The starting design is a nanobody of 123 residues, modelled against a ParE-like toxin domain protein from a type II toxin-antitoxin system of Clostridia. Every structure and outcome here comes from computation, and none has been measured.

Starting nanobody: QVQLVESGGGLAQAGGSLRLSCAASGRTSGIFAMAWFRQPPGKEREFVAAGIFISGVTYYADSVKGRFTISRDNAKNTVYLQMNSLKPEDTAVYYCAAYDPDEYTRIIRPEYWGQGTQVTVSS

Target: MLEYKVSPRAEKYFKKIKDSALKNKFKNAIKEIRKNPYIGKPKKGNLKGILGYDFRYNNTVYEIAYEIIEINGEVVIIILAGTRENFYKELEKYINKL

Folding the sequences together gives this model.
């Protein structure tokens, strides 16, 4: 499995999750991404270079935005996680500061 | 399409400090990350440090961790490498690299390289 890092924003989101089953769902999703980095879907436009992986839990769709970057070997960077509501606006806001 | 210019190299004493700069120009809107690599005399190019802009994540090679700091000017496409507690083994040509993915990119690799700046650390 690939090495991974979690951004400060994504880490803050994960720490706020109190539902242990949801926490486990995110843990498993990250594990699947690390096993097969091609499982996510590439984003377009201003989000190019970012991959998205989503899952459903209790009628809510959750998404993980991540990137795979070659620095000292290939590394998965978990950028943002959350529900789909306003997810892409938040991600684009972050990118537009580049 | 993207030009990278390193500066700040030179001669330093062991235990001293240097600060490298890398300025990106041209079509820089797509740059995702910037990194420093180095090539010691007679050795292959090796990774030093990276700053990934969107995630705010920084990475360091084990050999420089705690001594080198990568940072960015938020208003410019410029990254810095603050090198403290320099050692003779830090002697190398230091290269800046930029990561510029396209819509089909799944694994982001260095796309653009600077010409390099020499750092020489004497004992």
């Amino acid at each position: 499995m690939l090495e991974y890092k979690v951004s400060p924003r994504a880490e803050k989101y994960f720490k706020k999750i109190k539902d242990s089953a949801l926490k486990n769902k995110f843990k498993n999703a990250i594990k699947e991404i690390r096993k097969n980095p091609y499982i996510g879907k590439p984003k377009k436009g201003n989000l190019k270079g970012i991959l998205g992986y989503d899952f459903r839990y209790n009628n809510t769709v959750y998404e993980i935005a991540y990137e795979i970057i070659e620095i000292n070997g290939e590394v998965v960077i978990i950028i943002l996680a959350g529900t789909r509501e306003n997810f892409y606006k938040e991600l684009e806001k972050y990118i537009n500061k580049l | 399409q993207v030009q990278l210019v390193e500066s700040g190299g030179g001669l330093a004493q062991a235990g001293g400090s240097l600060r490298l700069s890398c300025a990106a120009s041209g079509r820089t809107s797509g740059i995702f990350a910037m990194a420093w690599f180095r090539q010691p005399p007679g050795k292959e190019r090796e990774f030093v440090a990276a700053g990934i802009f969107i995630s705010g994540v920084t990475y360091y090679a084990d050999s420089v961790k705690g001594r080198f700091t990568i940072s960015r000017d938020n208003a410019k496409n410029t990254v810095y490498l603050q090198m403290n507690s320099l050692k003779p083994e830090d002697t190398a040509v230091y290269y800046c690299a930029a990561y510029d993915p396209d819509e089909y990119t799944r694994i982001i690799r260095p796309e653009y390289w600077g010409q390099g700046t020499q750092v020489t650390v004497s004992s």

Numbering is sequential along each chain, with no antibody scheme applied. The binder's CDR2 covers a hydrophobic patch that includes target I50, I77, Y94 and I95. CDR3 runs along the target strand containing I68, I69 and E70, while CDR1 sits by target G49.

## Trial 1: E111D

Binder E111, in CDR3, has no steady contact with the target. Does shortening it to aspartate matter?

Predicted affinity is lower, so the starting design remains the baseline, the best design so far. D111 also lacks a partner. Some CDR2 contacts rearrange, but nothing local explains the loss.

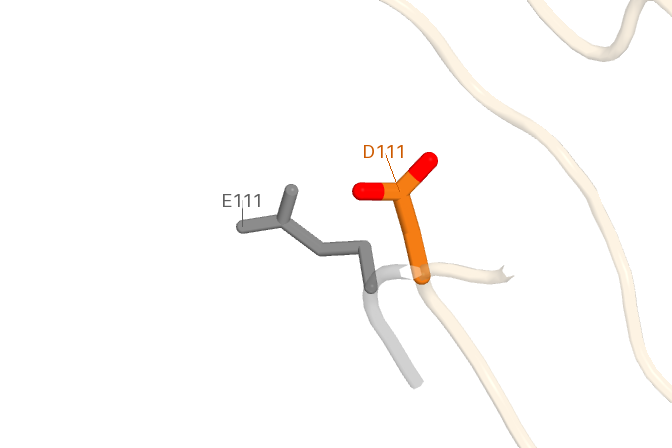
E111D, with the old side chain gray and the new one orange; target residues, blue in close-ups, are too distant to appear. In every panel, a dashed line is a polar contact in that particular model; some don't hold up in repeat predictions, and the text doesn't count them.

## Trial 2: I108L

In CDR3, I108 touches target G49 and I69 and forms backbone hydrogen bonds with target I68 and E70. What does its isomer leucine do?

It is predicted to stabilize the complex and joins the baseline. L108 keeps both bonds and lies against target I68 and I69. Moving the branch away from the backbone may ease the fit against this strand.

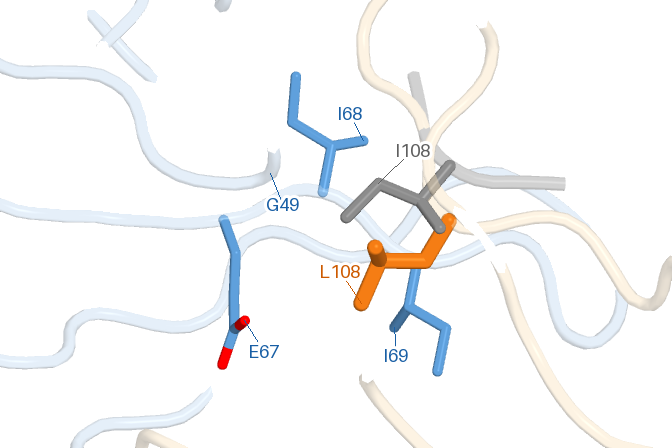
I108L beside target G49, E67, I68 and I69.

## Trial 3: R109L

Binder R109 forms a salt bridge with target E70. How does leucine fare here?

Predicted binding is sharply reduced, and arginine stays. The variant cannot be placed reliably, so its contacts are unknown. Loss of the charge pair is a plausible cause.

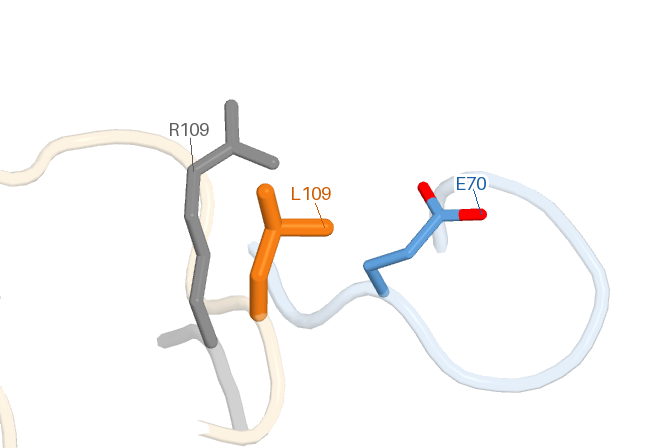
R109L with target E70.

## Trial 4: P101L

P101 in CDR3 rests on target K48 and G49. What happens if it becomes leucine?

The variant is predicted to bind better and becomes the baseline. L101 touches the same two residues, perhaps covering them more fully. Removing proline may also let the loop settle differently.

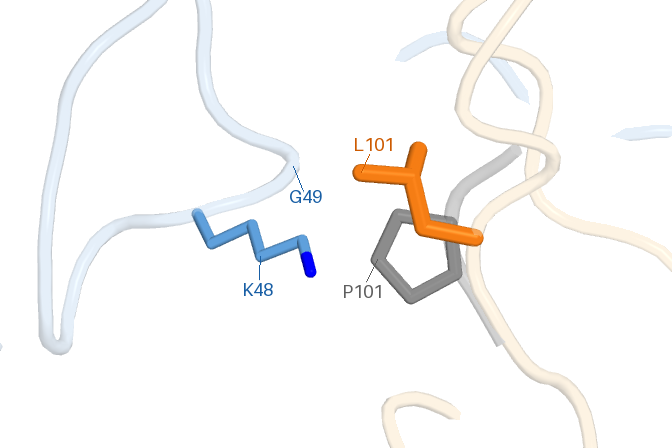
P101L beside target K48 and G49.

## Trial 5: R106Q

In the baseline, CDR3's R106 leans on target Y38. Can glutamine take its place?

Predicted affinity is much lower, and the substitution is dropped. No trustworthy pose emerges, so any explanation is tentative, but this position may need a larger side chain.

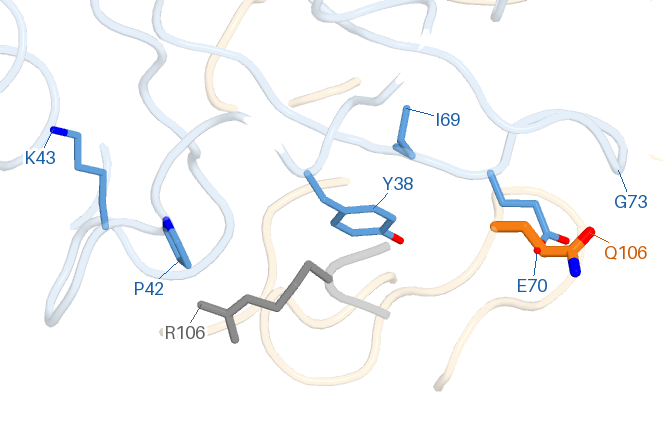
R106Q laid onto the earlier design's pose, near target Y38, P42 and K43.

## Trial 6: T58E

T58 in CDR2 hydrogen-bonds through its backbone to target K5. What does a negative charge here bring?

Predicted binding is essentially unchanged, and the baseline keeps threonine. E58 only grazes target K5 and forms no salt bridge: a nearby opposite charge does not guarantee a pair.

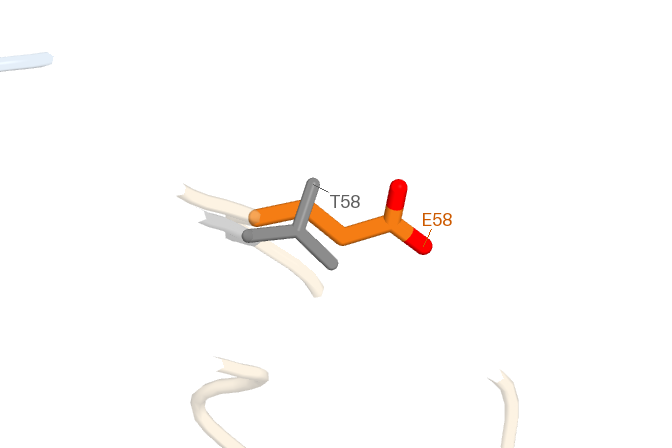
T58E, with no target residue near enough to draw.

## Trial 7: F32R

F32 in CDR1 now lies against target K48. How does arginine do beside that lysine?

Predicted binding is improved, and R32 is carried forward. It hydrogen-bonds to the backbone of target K48, which may outweigh any repulsion between the side chains. Some CDR2 packing also shifts and could contribute.

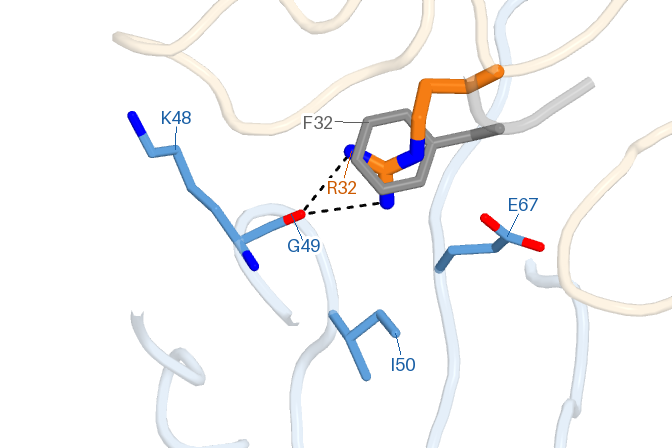
F32R with target K48, G49, I50 and E67.

## Trial 8: S55N

S55 in CDR2 hydrogen-bonds to target E67, touches target I79 and bonds through its backbone to target Y94. Does asparagine suit the site?

It is predicted to destabilize the complex, so serine stays. The pose shifts, and N55 meets target S7 and L80 without either bond. The larger amide probably does not fit where the hydroxyl sits.

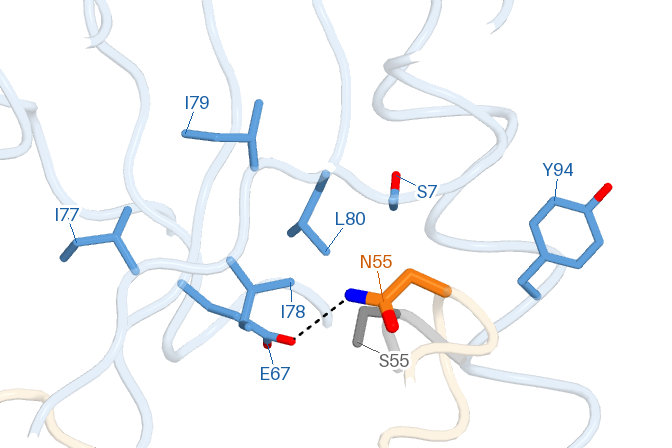
S55N among target S7, E67, I79, L80 and Y94.

## Trial 9: Y99R

Y99 in CDR3 covers target I69 and hydrogen-bonds to the backbone of target E70. What about arginine, another hydrogen-bond donor?

This variant is predicted to bind far worse and is set aside. R99 finds no lasting contact, and binder E103 loses its salt bridge to target K48. The rigid ring likely supplies packing while holding its hydroxyl in position.

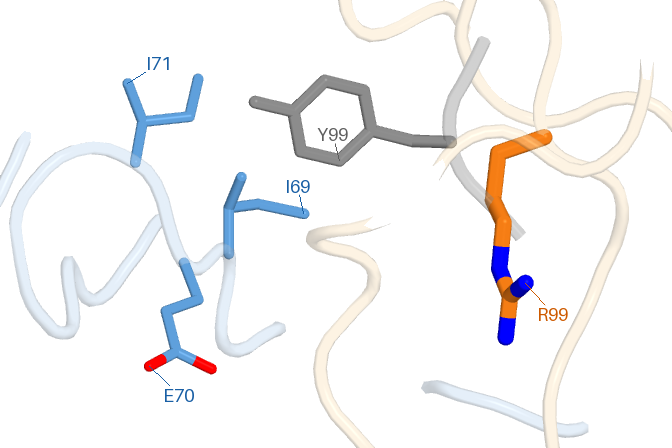
R99 replacing Y99 near target I69, E70 and I71.

## Trial 10: T105Y

The backbone of T105, in CDR3, hydrogen-bonds to target Y38. What follows from putting tyrosine here?

Predicted affinity is lower, leaving the baseline as it is. Y105 lies on target K48, the bond to target Y38 disappears, and binder E103 loses its salt bridge to that lysine. The ring may displace a better partner.

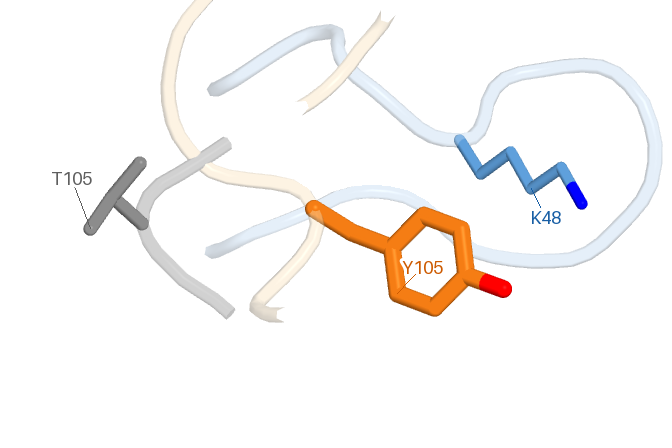
T105Y beside target K48, with the old binder laid onto the new pose.

## Trial 11: P110A

P110 in CDR3 only brushes target E70. Does trading its ring for alanine make a difference?

Predicted affinity stays about level, and proline is retained. A110 makes no steady contact, suggesting that the interface depends little on this side chain.

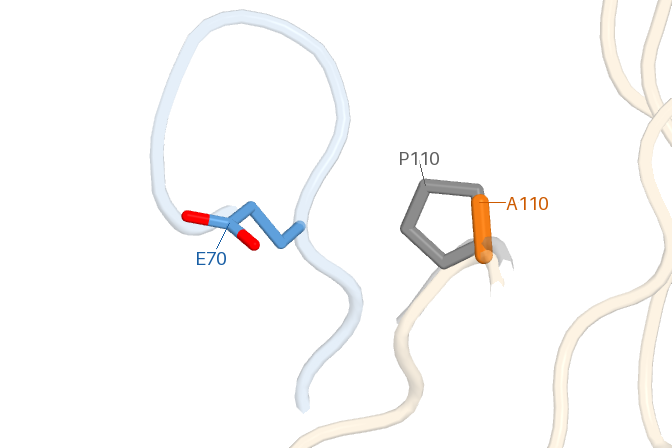
P110A near target E70.

## Trial 12: I54F

I54 in CDR2 nestles among target I50, I79, I95 and L98. How does this patch take phenylalanine?

The variant is predicted to bind about as well, and isoleucine stays. F54 reaches the same residues except target I79. The patch seems to accept either hydrophobic shape without rewarding extra bulk.

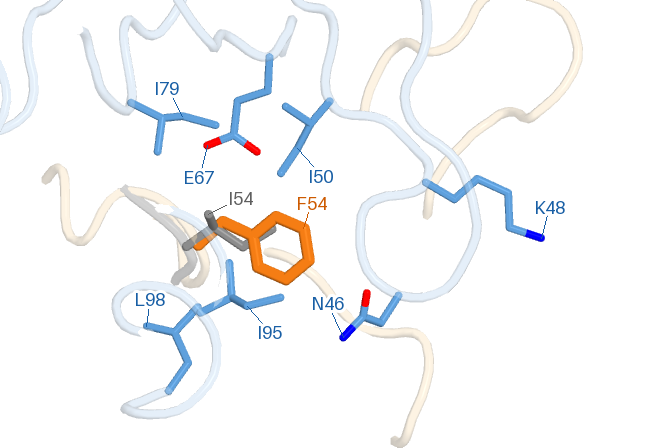
I54F among target I50, I79, I95 and L98.

## Trial 13: R106Y

Binder R106 now rests against target P42. What does tyrosine do in its place?

Predicted binding is roughly unchanged, so arginine remains. Y106 touches target P42, G49 and L51 and hydrogen-bonds to the target backbone at K43 and G49. Added contacts thus need not mean a gain. Taken with R106Q, this suggests that size matters more here than charge.

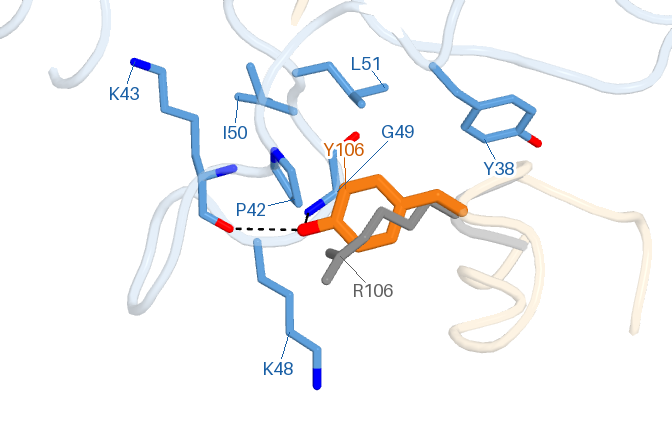
R106Y with target P42, K43, G49 and L51.

## Trial 14: L101Q

Binder L101 covers target K48 and G49. Would polar glutamine suit this loop?

Predicted binding is reduced, and leucine is kept. Q101 scarcely reaches target K48, and the salt bridge from binder E103 is lost. Since glutamine also lacks proline's constraint, leucine's earlier advantage probably comes from nonpolar packing.

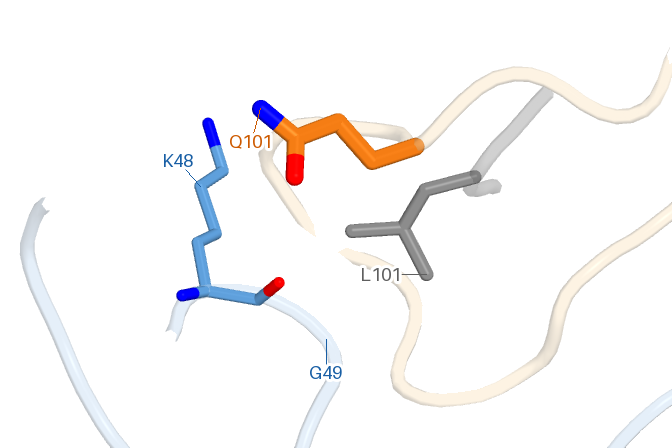
L101Q beside target K48 and G49.

## Trial 15: Y99T

Binder Y99 still holds target I69 and the backbone of target E70. Can threonine, which also has a hydroxyl, stand in?

The substitution is predicted to destabilize the complex greatly and is discarded. T99 has no stable contact, and the pose moves. As with arginine, a donor without the ring appears insufficient.

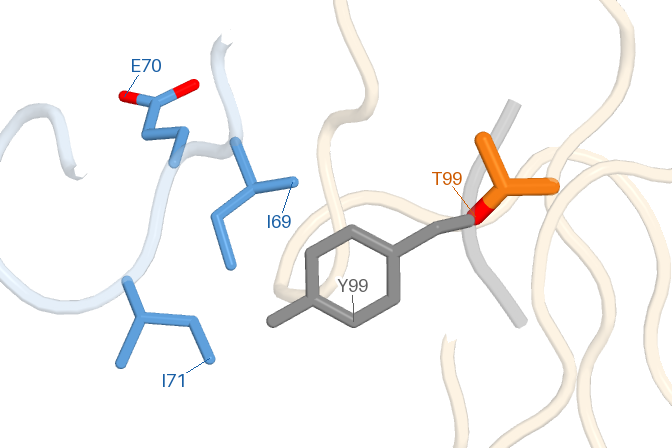
Y99T near target I69, E70 and I71.

## Trial 16: I107L

I107 in CDR3 fits against target I68, I69, E70 and E74. How does leucine compare?

It is predicted to bind worse, so isoleucine remains. L107 loses target I69, and binder I54 loses target I95. The same swap helps at neighbouring position 108, so the preferred branching seems to depend on very local shape.

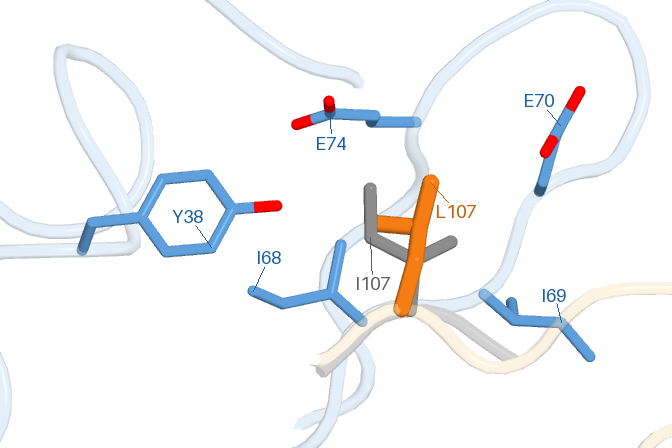
I107L with target Y38, I68, I69, E70 and E74.

## Trial 17: T105F

Binder T105 retains its backbone bond to target Y38. What about phenylalanine, a ring with no hydroxyl?

Predicted affinity is lower, and the baseline stands. Like tyrosine, F105 settles on target K48 while binder E103 loses its salt bridge, pointing to the ring itself as the likely problem.

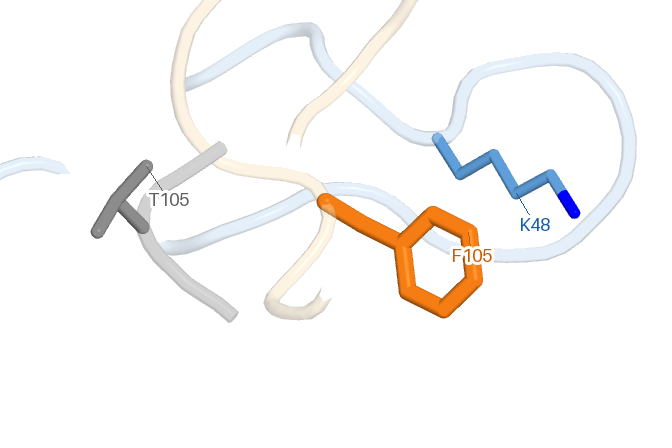
T105F beside target K48, with the old binder laid onto the new pose.

## Trial 18: G56S

G56 in CDR2 makes only glancing contact with target P8 and Y94. What does serine change?

Predicted binding is about the same, and glycine stays. S56 hydrogen-bonds to target Y94, but that bond may merely replace one with water.

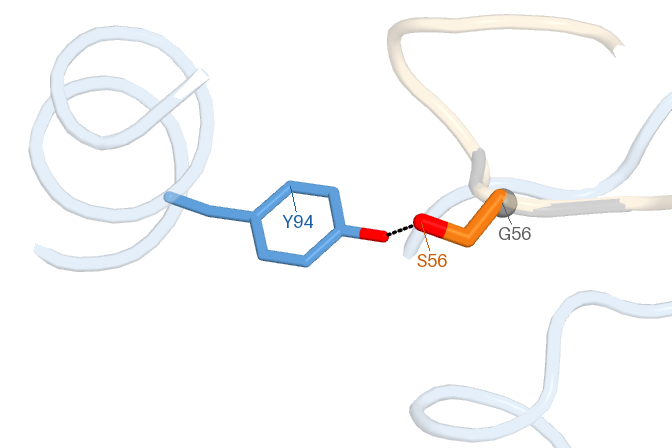
G56S beside target Y94.

## The resulting design

The best design overall is the baseline from trial 7, carrying F32R+P101L+I108L. It is predicted to bind far better than the starting nanobody, and its interface is modelled with confidence.

Final sequence: QVQLVESGGGLAQAGGSLRLSCAASGRTSGIRAMAWFRQPPGKEREFVAAGIFISGVTYYADSVKGRFTISRDNAKNTVYLQMNSLKPEDTAVYYCAAYDLDEYTRILRPEYWGQGTQVTVSS

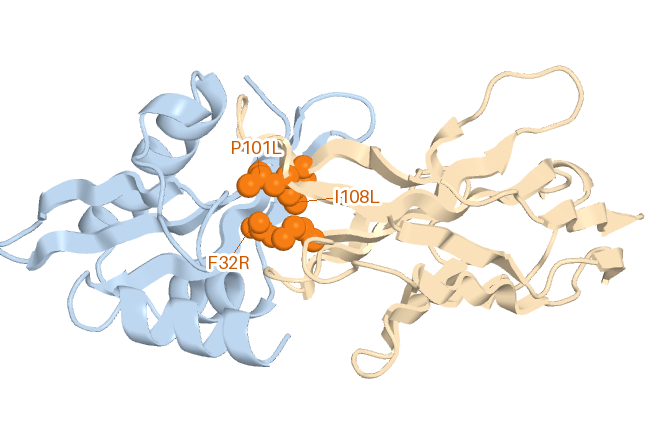
The final complex, with the target pale blue, the binder pale orange and the side chains of F32R+P101L+I108L as orange spheres.

## What this target wants

The predictions favor a CDR3 fitted closely to the target's I68 to E70 strand. That means tyrosine at binder position 99 for packing and a hydrogen bond, isoleucine at 107, leucine at 108 with its backbone paired to the strand, and arginine at 109 opposite target E70. Binder position 106 appears to need a large side chain, with arginine and tyrosine both serving.

Around target K48 and G49, they favor nonpolar leucine at binder position 101 and arginine at 32 to reach the target backbone. In CDR2, they favor a hydrophobic residue at 54 and small serine at 55, while the substitutions tried at 56 and 58, like that at 110 in CDR3, make little difference.

The predictions argue against removing the ring at binder position 99 or the charge at 109, against glutamine at 101 or 106, and against asparagine at 55. They also disfavor aspartate at 111, for unclear reasons, and aromatic rings at 105, which appear to cost binder E103 its salt bridge with target K48.